# A nanobody against a Chloroflexota HTH protein

The starting design was a 125-residue nanobody modelled with its CDR2 loop along the strands of an HTH domain-containing protein from Chloroflexota. Every structure and binding outcome here was computed, with nothing measured experimentally.

Target sequence: MFGNKQRKQERLQEIAEVLQQHEAISQAALARQLQMNRATLHKDLADLEKAGILLAEDDAGRLSLFSWRRRR

Starting nanobody: QVQLQESGGGTVQPGGSLKLSCSAAPELVSIIEKMGWFRQAPGQEREFVAGIYVKRGMKYYADSVKGRFTISRDNAMNAVYLQMNSVKAEDTAVYYCAAEVLRTIRGVREWYDYWGQGTQVTVSS

Predicted structure:
Amino acid sequence: MFGNKQRKQERLQEIAEVLQQHEAISQAALARQLQMNRATLHKDLADLEKAGILLAEDDAGRLSLFSWRRRR
Amino acid sequence: QVQLQESGGGTVQPGGSLKLSCSAAPELVSIIEKMGWFRQAPGQEREFVAGIYVKRGMKYYADSVKGRFTISRDNAMNAVYLQMNSVKAEDTAVYYCAAEVLRTIRGVREWYDYWGQGTQVTVSS
Repeated sequence: MFGNKQRKQERLQEIAEVLQQHEAISQAALARQLQMNRATLHKDLADLEKAGILLAEDDAGRLSLFSWRRRR
Repeated sequence: QVQLQESGGGTVQPGGSLKLSCSAAPELVSIIEKMGWFRQAPGQEREFVAGIYVKRGMKYYADSVKGRFTISRDNAMNAVYLQMNSVKAEDTAVYYCAAEVLRTIRGVREWYDYWGQGTQVTVSS
């Protein structure tokens, strides 16, 4: 069981690293850069939010990381 | 010297709408990374409501306001707005505009927060 959790955690970390490299990236472009299925990426983005990695979105639906020191 | 100034607060009925505005002093505009809204109800800690990276237009909302509130900016990027729709009693609070900037002073890069004075929103049942 450790290997499956480790692979998912590595994938989530990889997604976060790509998001950090972009001021804005579409979900389609993100999936292409990660060589990921769009449906798998959609699920993984939800898991990032659950892990506290917040995603900002523009009017075109492009993504970036979001942070603010006093969110809580 | 006023750096951020809110306006638009007032009393609104449940289910109603209200639009808040916040203007940034001209000298602050070029160094702002993001602007946003926080709120504080009596006896509670200040909580984040919505934020926007001003130049990029990337937006984020607290879960409690998603689908009801919309943050936006003007074309000159010196003001942000909070459109509050379908308001609820729990939205009653003082709303504060905030701006976060990254400044370099004596070679040190530091994040700085600027805050408005606050504007009261009261949802009257």

Numbering runs sequentially along each chain, not by an antibody scheme. The binder's Phe48, Tyr53 and Tyr60 gathered around target Phe66, while its Lys34, Phe38, Ala98 and Glu100 surrounded target Trp68. Binder Lys59 paired backbones with target Glu57 and formed a salt bridge with target Asp59.

## The charged contacts and the aromatic patch

The first mutant combined G57T, K59P, Y112F and D113Y, and the modelled interface deteriorated sharply. Binder Lys59 and Asp113 had formed salt bridges with target Asp59 and Arg69, which neither replacement could supply. No reliable pose emerged, so here and in similar cases the explanations are inferences from the earlier structure.

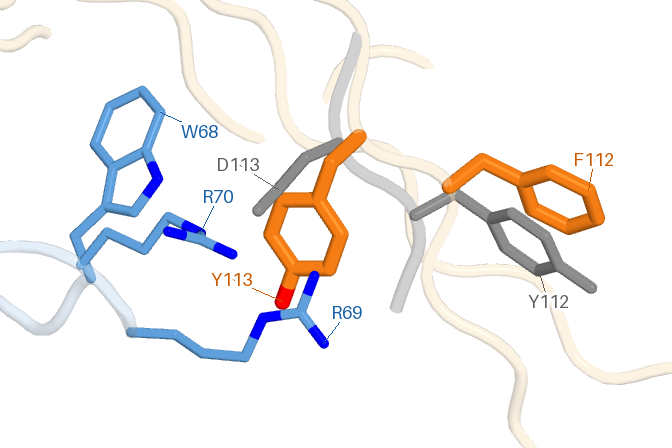
D113Y and Y112F overlaid on the earlier pose near target Trp68 and Arg69, with old side chains gray, new ones orange and target residues blue. These views use one predicted model apiece and draw its polar contacts as dashes; the text counts only contacts that most of the models share.

With E33R, K34I and K55R, the modelled interface also deteriorated greatly. Of these binder positions, only Lys34 had made steady contacts, including a hydrogen bond to the backbone of target Ser67. Without a dependable new pose, the cause remained unclear.

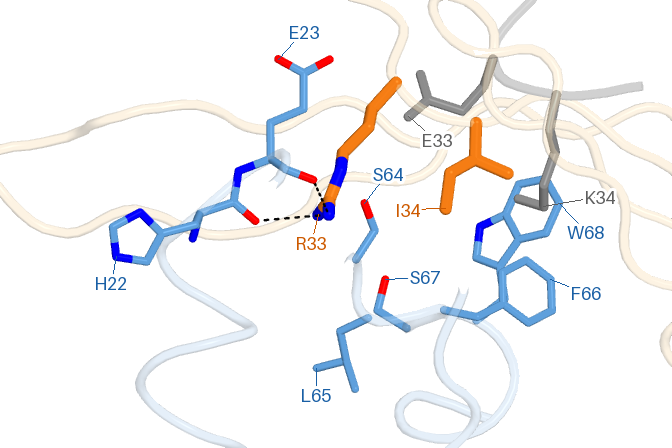
K34I and E33R near target Phe66, Ser67 and Trp68.

G51T, G57Q, M58W and Y60L made the modelled interface deteriorate steeply, leaving the binder's placement uncertain. Its two glycines had only grazed the target, and Met58 had nestled against the strands. Enlarging all three may have crowded CDR2.

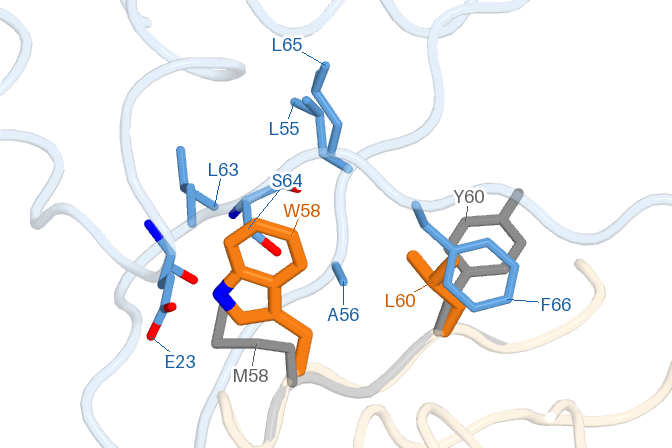
M58W and Y60L overlaid on the earlier pose beside target Ala56, Leu63 and Phe66.

Next came K34W, Y53I, M58K and Y60M, and the modelled interface deteriorated severely. Both binder tyrosines had rested on target Phe66, and losing their rings may explain why no clear pose formed.

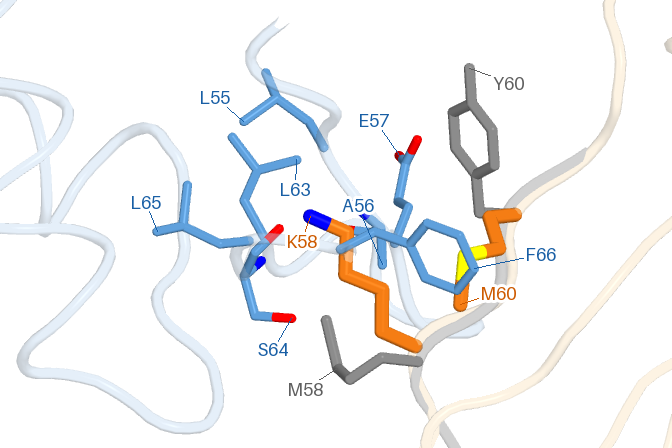
M58K and Y60M on the earlier pose near target Ala56 and Phe66.

The modelled interface deteriorated heavily under G51N, Y53M, K59G and Y60N. The same two rings were gone, along with the charge facing target Asp59, probably leaving too little to hold CDR2 in a definite position.

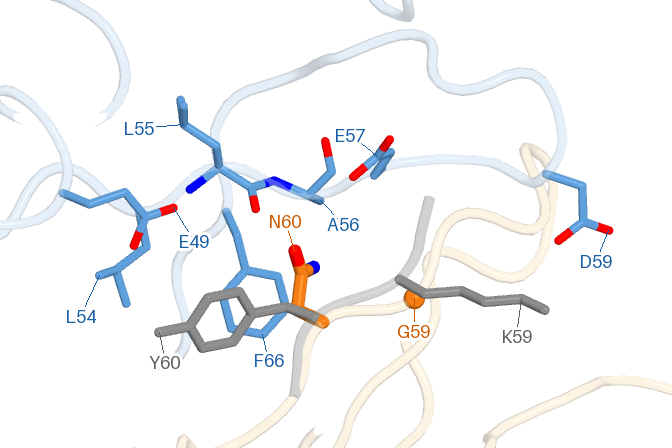
Y60N and K59G on the earlier pose near target Leu54, Asp59 and Phe66.

For K34I, Y53L and R56I, the modelled interface again deteriorated sharply. The original residues had hydrogen-bonded to the target backbone at Ser67 and Glu23. Hydrocarbon side chains cannot do that, and the combined loss may have unsettled the pose.

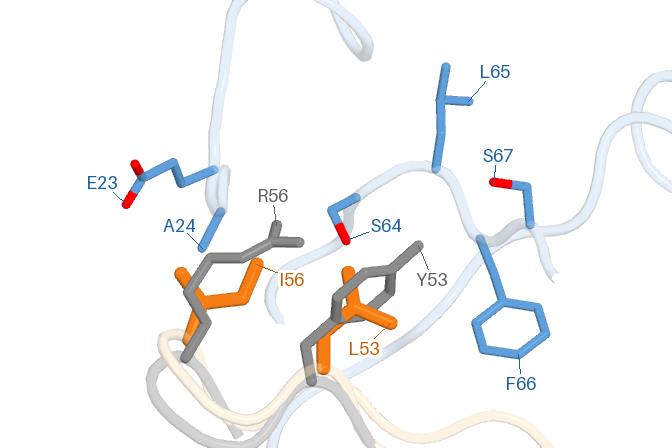
R56I and Y53L on the earlier pose beside target Glu23, Phe66 and Ser67.

Combining G51A, Y53R, R56M and G57I caused a large deterioration of the modelled interface, with no trustworthy pose. A flexible, charged side chain replaced the ring against target Phe66, plausibly a poor match for that nonpolar neighbour.

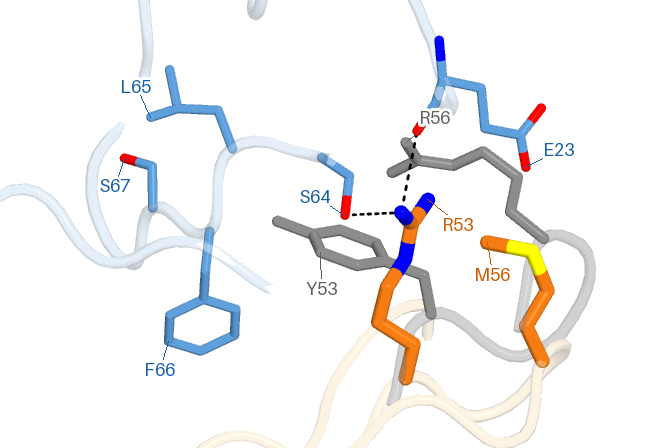
Y53R and R56M near target Glu23 and Phe66.

## CDR2 along the target's strands

With I31S, K34I, M58A and W111Y, the modelled interface improved, and this mutant became the running best. Binder Met58 had spread across target residues including Ala24, Ala56 and Leu63, whereas Ala58 touched only Ala56. Binder Ile34 stayed against target Trp68 but lost lysine's hydrogen bond. The binder's Tyr111 only brushed target Arg69, where tryptophan had packed, and its position 31 still made no steady contact.

Elsewhere, binder Tyr53 gained a hydrogen bond to the backbone of target Leu65, and binder Arg56 traded packing on target Glu23 for a hydrogen bond to target Ser64. Binder Glu100 lost its salt bridge to target Arg69. The smaller alanine may have let CDR2 settle differently, although no single mutation could be credited.

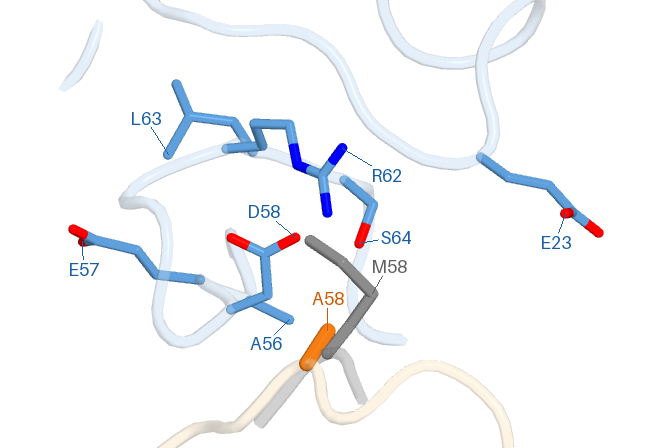
M58A beside target Ala56, Glu57, Asp58 and Leu63.

On this new background, I34K, Y53D, A58M and Y111W made the modelled interface deteriorate greatly. Three mutations restored starting residues, while the fourth put a short acid where binder Tyr53 had met target Ala56 and Phe66. That swap was a likely reason for the unresolved pose, though the reversions may have contributed.

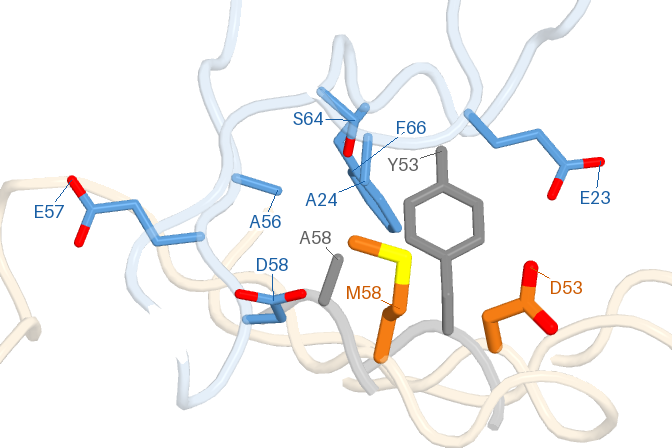
A58M and Y53D near target Ala56, Asp58 and Phe66.

G51Y, G57L and A99I followed, and the modelled interface deteriorated drastically. All three original residues were small and just reached the target, so bulky replacements may have left no room for a settled fit.

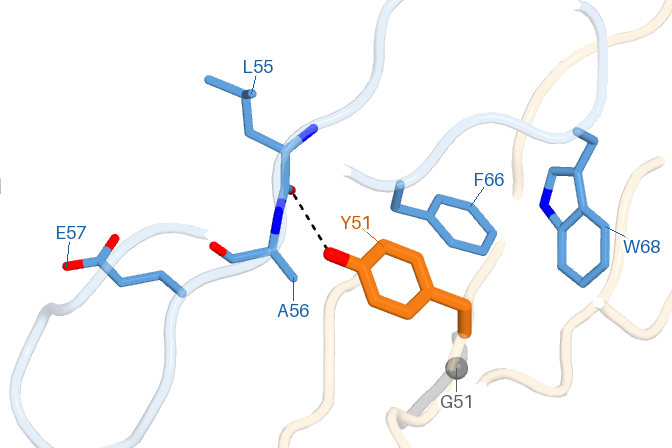
G51Y beside target Phe66 and Trp68.

The modelled interface deteriorated steeply with G36T, R56N, G57I and Y111K. Asparagine was perhaps too short to keep arginine's bonds to target Glu23 and Ser64, and two more glycines were enlarged. The pose was too uncertain to separate these effects.

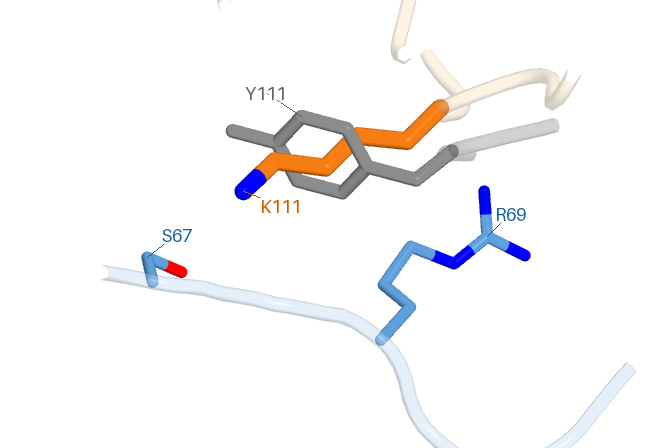
Y111K near target Ser67 and Arg69.

## Around target Asp59, Phe66 and Trp68

Under K59R, Y60D and Y111P, the modelled interface deteriorated severely and no convincing pose remained. Binder Tyr60 had lain against target Leu54 and Phe66, a greasy surface where aspartate would probably be costly to bury.

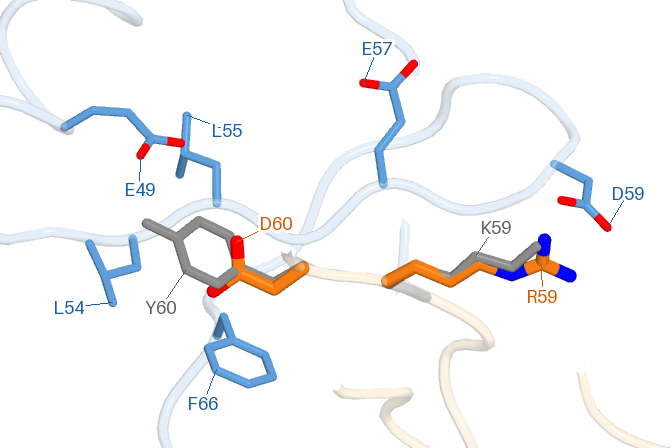
Y60D and K59R on the earlier pose near target Leu54, Asp59 and Phe66.

When K59R came with A98V and D113H, the modelled interface deteriorated, though less steeply. Binder Arg59 kept lysine's backbone pairing and salt bridge, and binder Val98 still touched target Trp68. Binder His113 leaned on that tryptophan, to which aspartate had hydrogen-bonded in the running best. Binder Phe38 lost its packing on target Arg70, and binder Glu100 its bond to the backbone of target Arg69. These losses apparently outweighed some new CDR2 packing.

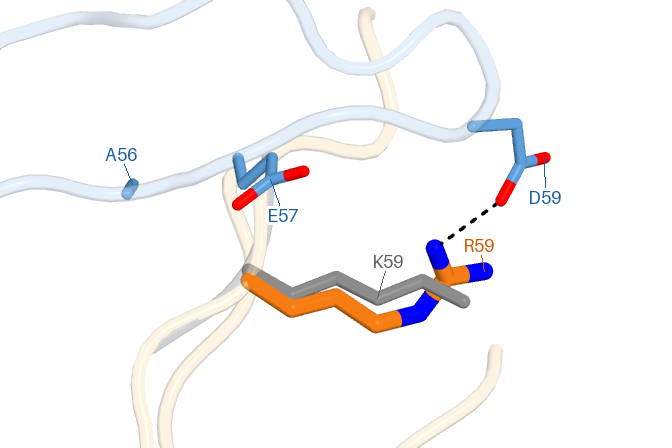
K59R beside target Ala56, Glu57 and Asp59.

I34Y, Y60Q, E100Y and D113F produced a large deterioration of the modelled interface. Three binder residues touching target Trp68 became aromatic, possibly overfilling that space, while target Phe66 lost a partner ring. No reliable pose was available to check this.

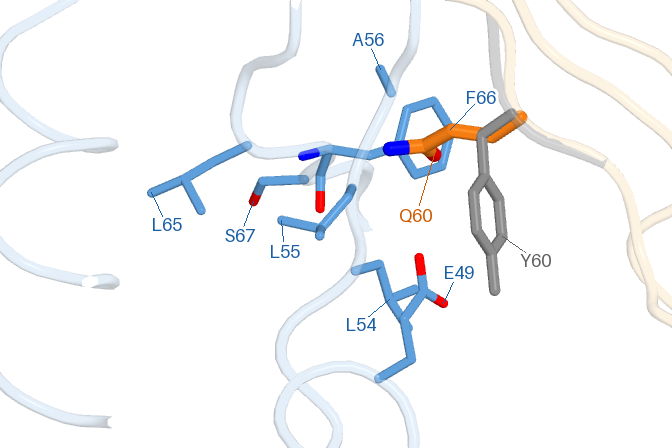
Y60Q on the earlier pose near target Glu49, Leu54 and Phe66.

With G51F, R56G, Y60F and E100D, the modelled interface deteriorated sharply. The last two changes were conservative, but the first added a ring close to target Phe66 and Trp68, and the second removed a hydrogen-bonding side chain. Any of them could have contributed to the uncertain placement.

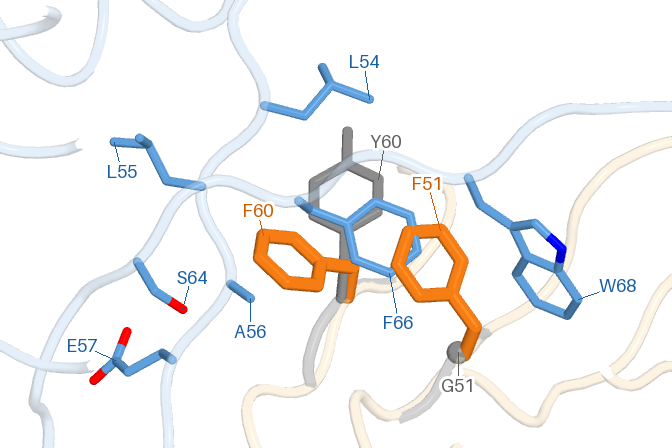
Y60F and G51F on the earlier pose beside target Leu54, Phe66 and Trp68.

## The target's loops at Glu23 and Ser67

The modelled interface deteriorated heavily with I34F, Y53F, Y60P and D113R, leaving no clear pose. Binder Tyr53 had bonded to the target backbone at Leu65 and Ser67, so its missing hydroxyl may have mattered. Proline also removed a ring from beside target Phe66, and arginine brought positive charge toward an arginine-rich stretch.

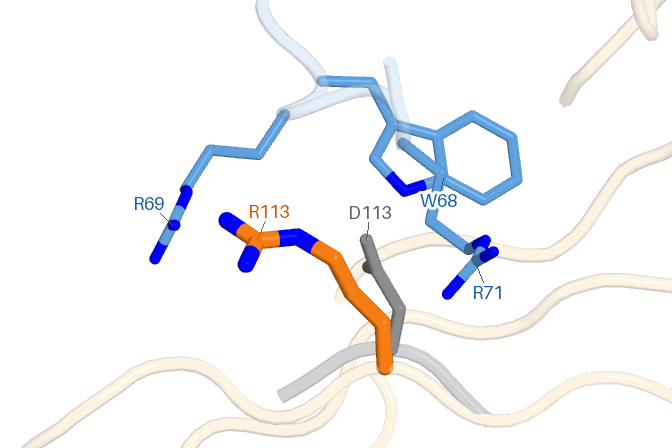
D113R on the earlier pose near target Trp68, Arg69 and Arg71.

With I32L, E33R and R56I, the modelled interface improved, and all three were carried forward. Binder Glu33 had made no steady contact, but Arg33 hydrogen-bonded to the backbone of target Ser67. Binder Ile56 gave up arginine's hydrogen bonds and rested against target Glu23, while binder Tyr60 gained packing on target Ala56. Binder position 32 still lacked a steady contact. The new bond and packing plausibly helped, but their shares were unknown.

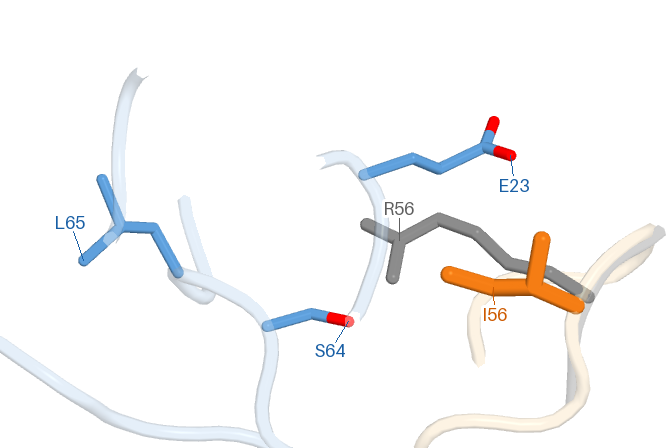
R56I beside target Glu23, Ser64 and Leu65.

## The whole interface

That mutant was the best overall, carrying I31S, I32L, E33R, K34I, R56I, M58A and W111Y. Its modelled interface had improved greatly over the start, although the prediction was only moderately confident.

Final nanobody: QVQLQESGGGTVQPGGSLKLSCSAAPELVSSLRIMGWFRQAPGQEREFVAGIYVKIGAKYYADSVKGRFTISRDNAMNAVYLQMNSVKAEDTAVYYCAAEVLRTIRGVREYYDYWGQGTQVTVSS

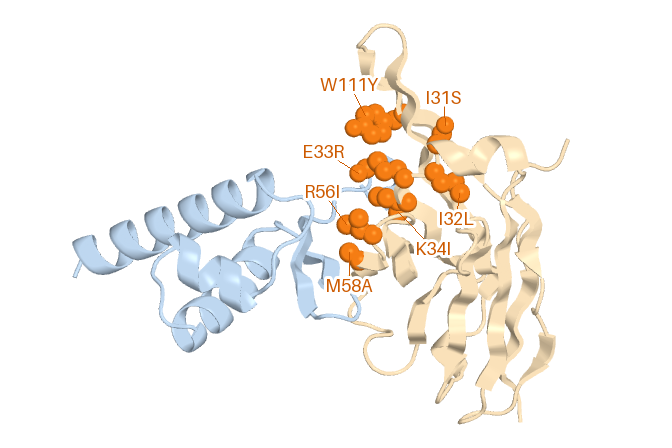
The final complex, with the target pale blue, the binder pale orange and side chains that differ from the start as orange spheres.

The predictions favor a binder that surrounds target Phe66 and Trp68 with aromatic residues at 38, 48, 53 and 60, supported by Ile34, Ala98 and Glu100. They also favor tyrosine at binder positions 53 and 60, which in the final model added hydrogen bonds to the target's backbone and its Glu49, respectively. A positive residue at 59 suits target Asp59 while pairing backbones with target Glu57.

Binder Arg33, Ile34, Ile56 and Ala58 are favored as a combination, since the first three also appeared in mutants that fared badly. No mutation was tested alone, but the predictions consistently disfavored mutants that replaced binder Tyr53 or Tyr60, or added a side chain at Gly51 or Gly57.